Interviewer: A lysine lies among aromatic and other nonpolar side chains on our target, a bacterial CoA-binding domain-containing protein. The target sequence is: MTDLTRYQDPLAIQRVLNTARTIAVVGLSNNELRASYFVGYYLKRHGYRVIPVNPRAKEILGETSYPSLLEVPEKVDIVNVFRAPDALPEIARQAVRIGADALWCQFGVINEEGARTAEDGGVTVVMDRCIKVEHARYVGRMHWLGFNTQRITSVRAGLQ

The starting binder, a helical miniprotein, is: DEEFEQELRQLVRFAREIAELFKEYILLNGGDLEDEAEELLQALQSVVQQVRDMENNDDEGYSEEQLRALYKAVFALWDRIDDLAEEYQ

Folding the sequences together gives this model.
Amino acid sequence: MTDLTRYQDPLAIQRVLNTARTIAVVGLSNNELRASYFVGYYLKRHGYRVIPVNPRAKEILGETSYPSLLEVPEKVDIVNVFRAPDALPEIARQAVRIGADALWCQFGVINEEGARTAEDGGVTVVMDRCIKVEHARYVGRMHWLGFNTQRITSVRAGLQ
Amino acid sequence: DEEFEQELRQLVRFAREIAELFKEYILLNGGDLEDEAEELLQALQSVVQQVRDMENNDDEGYSEEQLRALYKAVFALWDRIDDLAEEYQ
Repeated sequence: MTDLTRYQDPLAIQRVLNTARTIAVVGLSNNELRASYFVGYYLKRHGYRVIPVNPRAKEILGETSYPSLLEVPEKVDIVNVFRAPDALPEIARQAVRIGADALWCQFGVINEEGARTAEDGGVTVVMDRCIKVEHARYVGRMHWLGFNTQRITSVRAGLQ
Repeated sequence: DEEFEQELRQLVRFAREIAELFKEYILLNGGDLEDEAEELLQALQSVVQQVRDMENNDDEGYSEEQLRALYKAVFALWDRIDDLAEEYQ
């Protein structure tokens, strides 16, 4: 049984999202009606350099798509994974080889061997979480909306 | 079909997480709902119910077209919420 709580630490998630500049999205679909496309679009809109990794396409979201992580010609900070769980161990090995900071496994991408491979190689693992949702929660506009309304903080701390 | 089930599980997770995040937003803002926010919450709840119905009724033959329509609806709702949040920056 995989203990997901070790891969869902809010401080690690916040550090990863706040320090990353470049995100390789493995399994980014060229189909505009798939979850991976919407996530890739969101990340680009919010200032990240998005690199599609999908051997079935030459270009996705206006970016060159590469057939594997090993062929990406630039530093990758986050390896974001939209693939079947059984693909994760090999993707984790590649993330370690390229020196990524984090391996981010989307909803349902759960594989303990892959997680441990990445950890043993010094790569932070986030698992069974959506990078778009966590970005909105801790970094994006929804996060700031919650903190910028006077109703939330002033009311709970007492009337001043 | 394994691919269909994986996409359905992702859609359930997206719909549920978006609803929870929006609920958290409402609570943090003191519970006051503008008409647009209430409409968005109701739309999210409707989509969550539709996804649950798809999950529970495999024999009804939900199609890839129906799944794609639900994805579009979920992410359109997300975009509307994100735009609303931008107005308060």

How do they meet?

Designer: The binder's first and third helices lie across the patch around that lysine, target K132. Every structure and outcome here is predicted, not measured. Each candidate is compared with the reference, the best design so far.

Interviewer: Are the binder swaps F14->E, N29->S, V48->A and W78->Q likely to harm binding?

Designer: Yes, likely very harmful. In the reference, F14 rests against target A35, F107 and C130, and W78 against target Y42, K132, V133 and A136. The candidate has no reliable pose, so I can only suspect the loss of those rings.

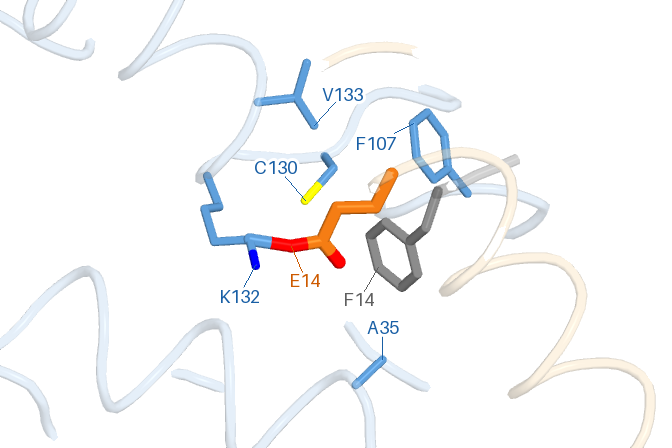
F14->E near target A35, F107 and C130, with the old side chain gray, the new one orange and target residues blue. Here and below, any dashes link polar atoms that lie close in one sampled model; a bond that most other predictions lack is treated as absent in the text.

Interviewer: Which way would F14->E with R68->W move binding?

Designer: Downward, by prediction. The pose is again uncertain. Glutamate puts a charge where a ring met nonpolar surface, but R68, which touched target L33, changes too.

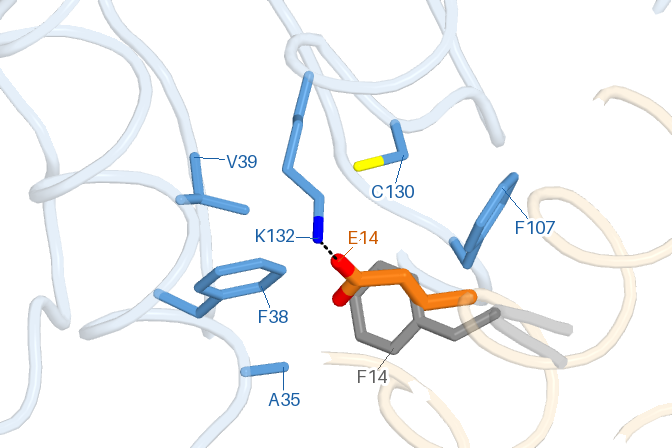
F14->E near target A35, F38 and F107.

Interviewer: Is binding preserved with Q10->Y, E17->A, I18->L and D82->E?

Designer: Predicted to be preserved and improved, so this becomes the reference. Q10 only grazed target A35, F82 and F107; tyrosine packs against them and hydrogen-bonds to target Q106. A17 keeps contact with target V133, and L18 brushes target M142. Binder positions 7, 17 and 82 lose salt bridges, so the tyrosine's fit may outweigh them, though it isn't tested alone.

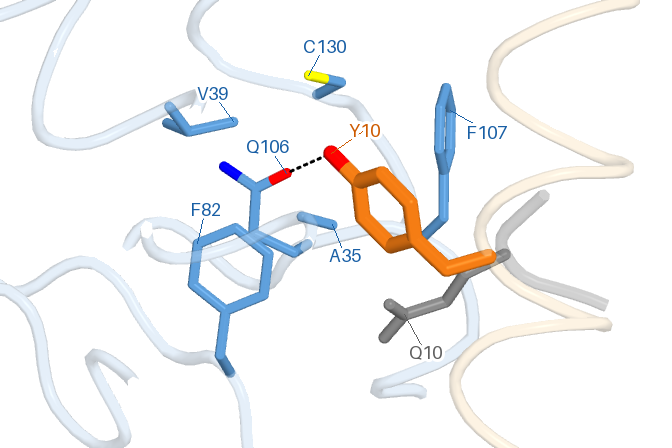
Q10->Y near target A35, F82, Q106 and F107.

Interviewer: Are E3->D, E7->N, E24->Q and Y88->Q likely to hurt?

Designer: No, likely neutral, and the reference stays. D3 keeps the salt bridge to target R34. N7 loses a hydrogen bond to target A35's backbone, Q24 the bridge to target R137, and Q88 the contact with target L145. Those contacts look dispensable.

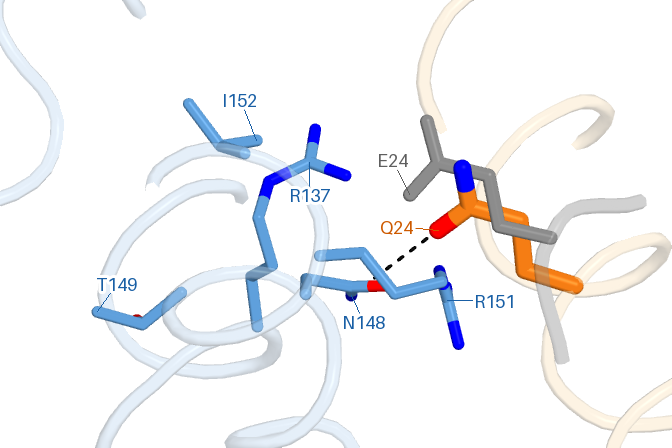
E24->Q near target R137.

Interviewer: Where would L11->V, F14->E, W78->Q and R80->A take binding?

Designer: Down, in the prediction. E14 forms a salt bridge with target K132 and Q78 hydrogen-bonds to it, but these apparently can't replace the rings' broader packing. Binder positions 11 and 80 have no steady target contact.

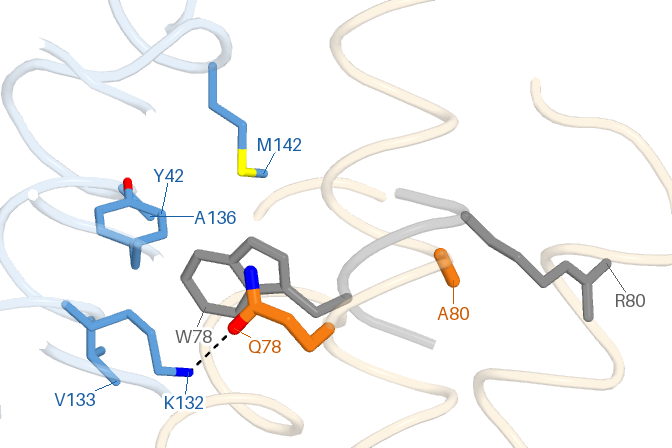
W78->Q and R80->A, with target Y42, K132 and V133.

Interviewer: Does binding survive F14->H, L21->T and F75->E?

Designer: It's predicted to be reduced, and the pose shifts. H14 keeps target K132 but loses C130 and V133, while the smaller T21 loses target R137 and F147. E75 pairs with target K132, again without rescuing the candidate.

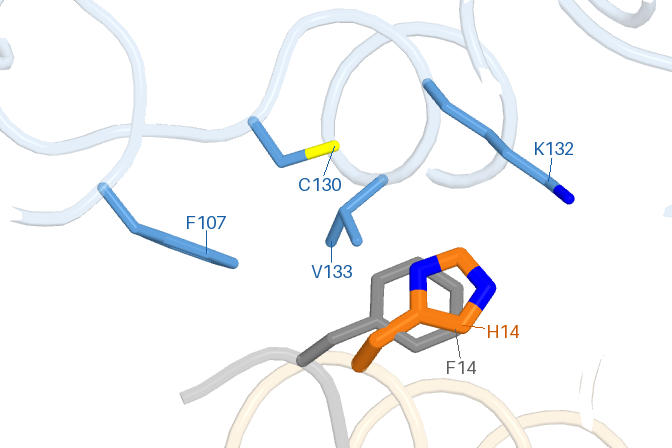
F14->H near target C130, K132 and V133.

Interviewer: Are Y71->L and I81->M likely to be harmful?

Designer: No, likely beneficial, and both carry forward. Y71 lay against target F38; leucine reaches L33 as well, perhaps fitting that nonpolar spot better. M81 meets target M142 as isoleucine did. Either swap could contribute.

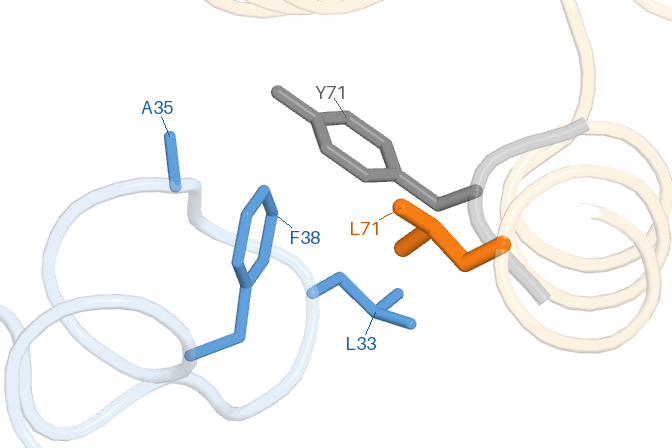
Y71->L near target L33 and F38.

Interviewer: In what direction, if any, would L67->V and E82->D move binding?

Designer: Predicted binding stays put, as does the reference. V67 loses a faint contact with target L33. E82, bridged to target R45 in this reference, gives way to an aspartate bridged to target R141, so either acid finds an arginine.

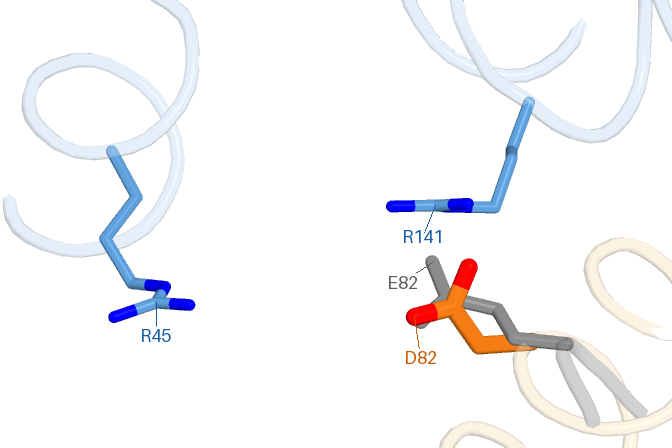
E82->D near target R45 and R141.

Interviewer: Is binding preserved with E7->N, R13->K and Q89->E?

Designer: Yes, essentially preserved in the model, and the reference stands. K13 does what arginine did, leaning on target F107 and pairing with D128. N7 still touches target R34, and binder position 89 moves from target L145 to W144.

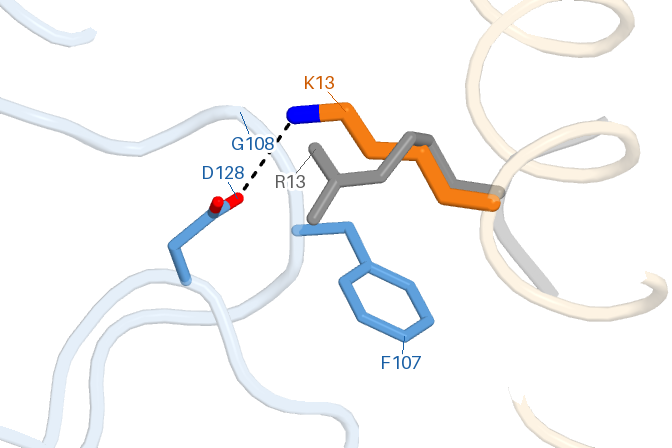
R13->K near target F107 and D128.

Interviewer: Would L67->R, R68->E, E82->S and A85->G be harmful?

Designer: Yes, likely very harmful, with a shifted pose. E68 still meets target L33, but R67 doesn't. S82 loses the bridge to target R45, and G85 hardly reaches target L145. Glycine may also loosen the third helix.

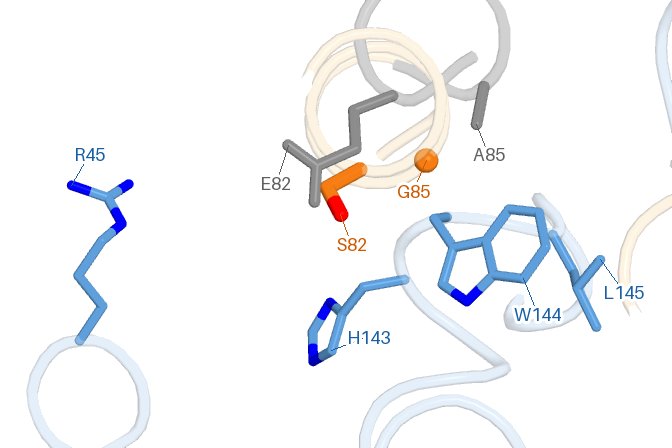
E82->S and A85->G near target R45 and L145.

Interviewer: Which way would Q6->G, A19->L and M54->L move binding?

Designer: Upward, as predicted, making this the reference. None of these positions steadily touches the target, before or after. The pose shifts, bringing binder Y10 onto target F38 and binder E82 onto target M142. The effect seems indirect, and the contacts don't reveal which swap matters.

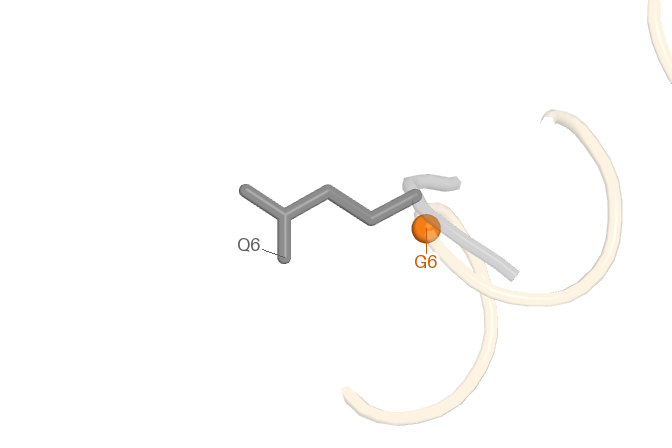
Q6->G, with no target residue close enough to draw.

Interviewer: Does binding hold with K72->R and W78->Q?

Designer: No, it's predicted to fall sharply. Tryptophan spanned target Y42, K132, V133, A136 and M142; glutamine just skims K132 and A136, and the pose moves. Binder position 72 has no steady contact either way, which points toward the lost ring.

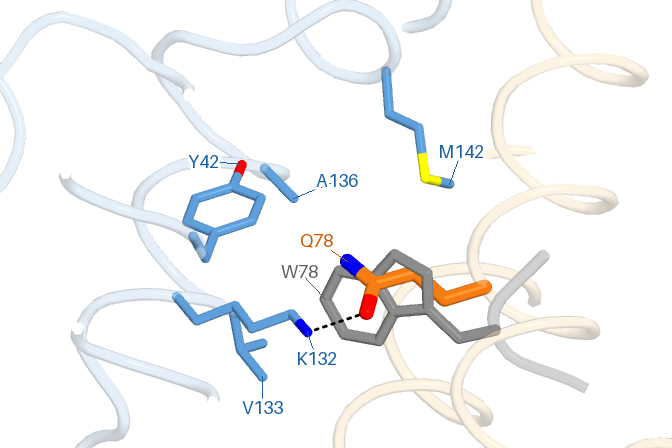
W78->Q near target Y42, K132 and A136.

Interviewer: Are F14->I, E24->K, F75->P and Y88->A likely to do harm?

Designer: Yes, likely severe harm. In a shifted pose, I14 touches target F107 and C130 but loses F38, K132 and V133. K24 can't pair with target R137, and A88 only brushes target L145. P75 still meets target F38, though proline probably distorts the helix.

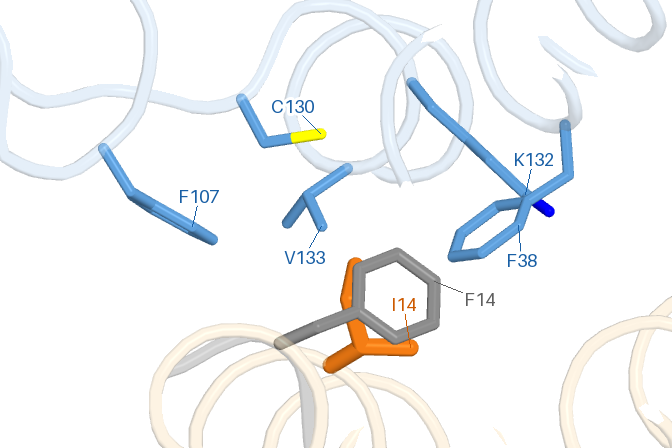
F14->I near target F38, F107 and C130.

Interviewer: Where would W78->Q with D79->E move binding?

Designer: Downward, the prediction says. The pose shifts, Q78 hydrogen-bonds to target K132, and E79 gains a salt bridge to target R141. Those polar gains seem a poor trade for tryptophan's packing.

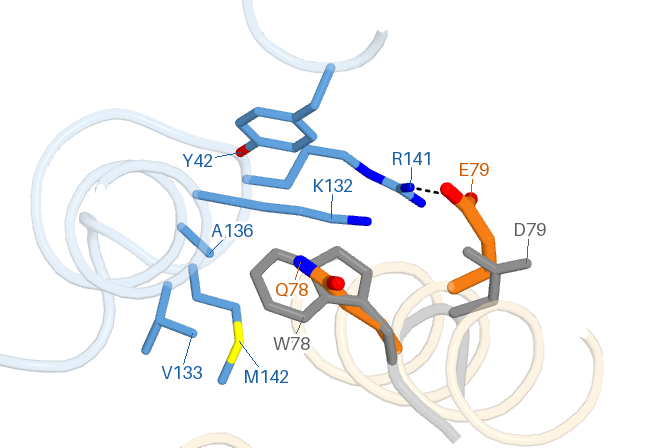
W78->Q and D79->E near target K132 and R141.

Interviewer: Is binding retained with F14->I, E24->Q, E64->T and Y88->F?

Designer: No, the predicted loss is large. I14 only grazes the target, and as the pose moves, binder Y10 leaves target F38. Q24 loses target R137, T64 loses target L33, and F88 finds no steady partner. E24->Q was tolerated earlier, so I suspect position 14 more.

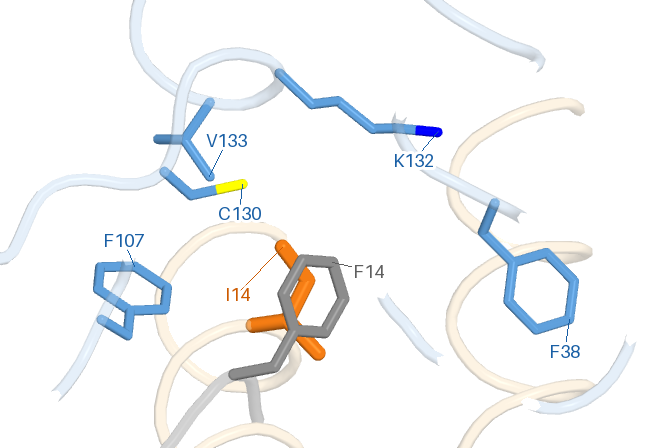
F14->I near target F107, C130 and V133.

Interviewer: Are L28->M and W78->Q likely to be damaging?

Designer: Yes, likely very damaging. M28 keeps leucine's contact with target F147, while Q78 again offers just a hydrogen bond to target K132 in a shifted pose. That implicates the missing tryptophan.

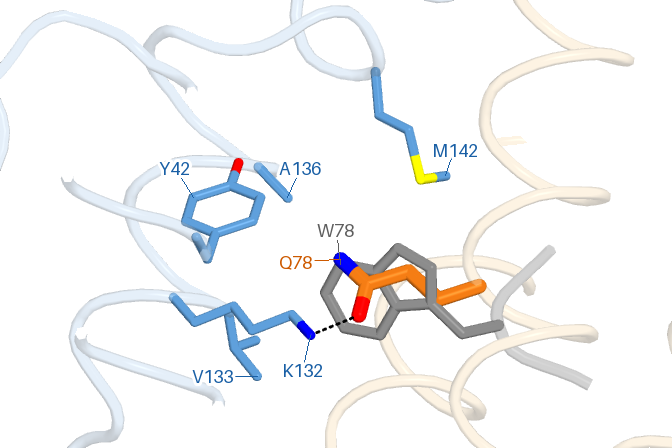
W78->Q near target Y42, K132 and M142.

Interviewer: How would F4->M, F14->V, L18->M and R68->I move binding?

Designer: Far downward, by prediction. The pose shifts, and V14 reaches only target F107, suggesting that a small nonpolar side chain can't stand in for the ring. I68 keeps target L33 but loses the salt bridge to E32. Neither M4 nor M18 holds a target contact.

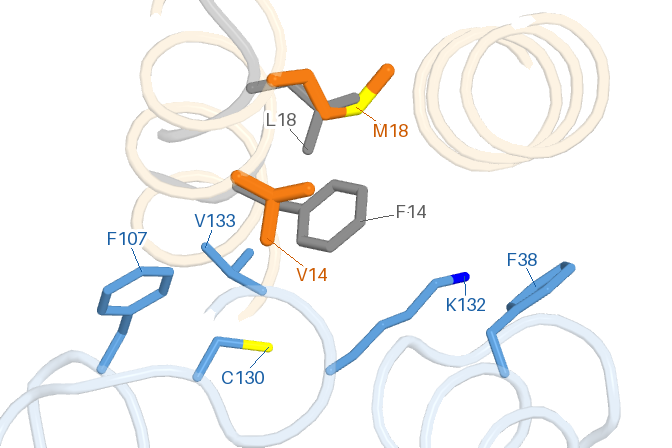
F14->V and L18->M near target F107 and V133.

Interviewer: Is binding preserved with N29->T, S46->D, W78->Q and Y88->N?

Designer: No, it's expected to be reduced. In another shifted pose, T29 gains target W144, while D46 and N88 make no steady contact. Q78 once more exchanges broad packing for a hydrogen bond to target K132, the probable cost.

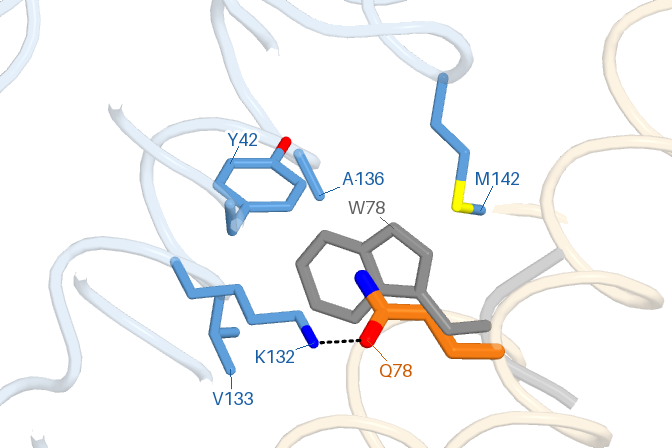
W78->Q near target K132, V133 and A136.

Interviewer: Which design comes out best overall?

Designer: The one carrying Q6->G, Q10->Y, E17->A, I18->L, A19->L, M54->L, Y71->L, I81->M and D82->E. It is predicted to bind far better than the start, with a confidently modelled interface. Its sequence is: DEEFEGELRYLVRFARALLELFKEYILLNGGDLEDEAEELLQALQSVVQQVRDLENNDDEGYSEEQLRALLKAVFALWDRMEDLAEEYQ

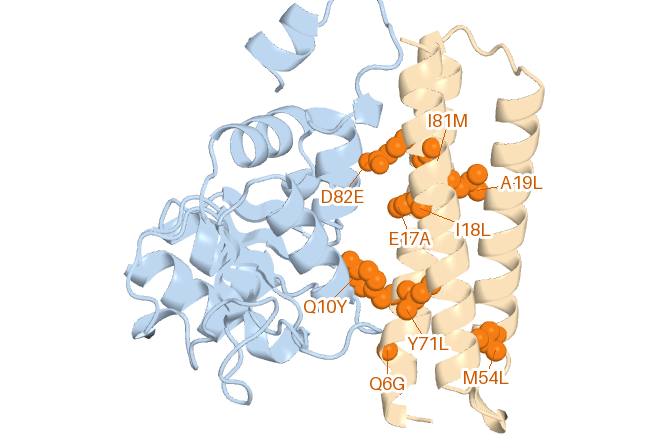
The final complex, with the target pale blue, the binder pale orange and side chains that differ from the start as orange spheres.

Interviewer: What does this target want from a binder?

Designer: The predictions favor large aromatic side chains at binder positions 14 and 78, packed around target K132 and V133. Every candidate replacing F14 or W78 fares worse, though always with other swaps alongside. They also favor tyrosine at 10, against target F107 and hydrogen-bonded to Q106, leucine at 71 against target L33 and F38, and a nonpolar residue at 81 against target M142.

The surrounding charges look more flexible: binder position 13 takes arginine or lysine, 82 takes either acid, and 24 can give up its salt bridge. The predictions argue against trading the central rings for smaller side chains or polar partners for target K132 and, more tentatively, against proline or glycine in the binder's third helix.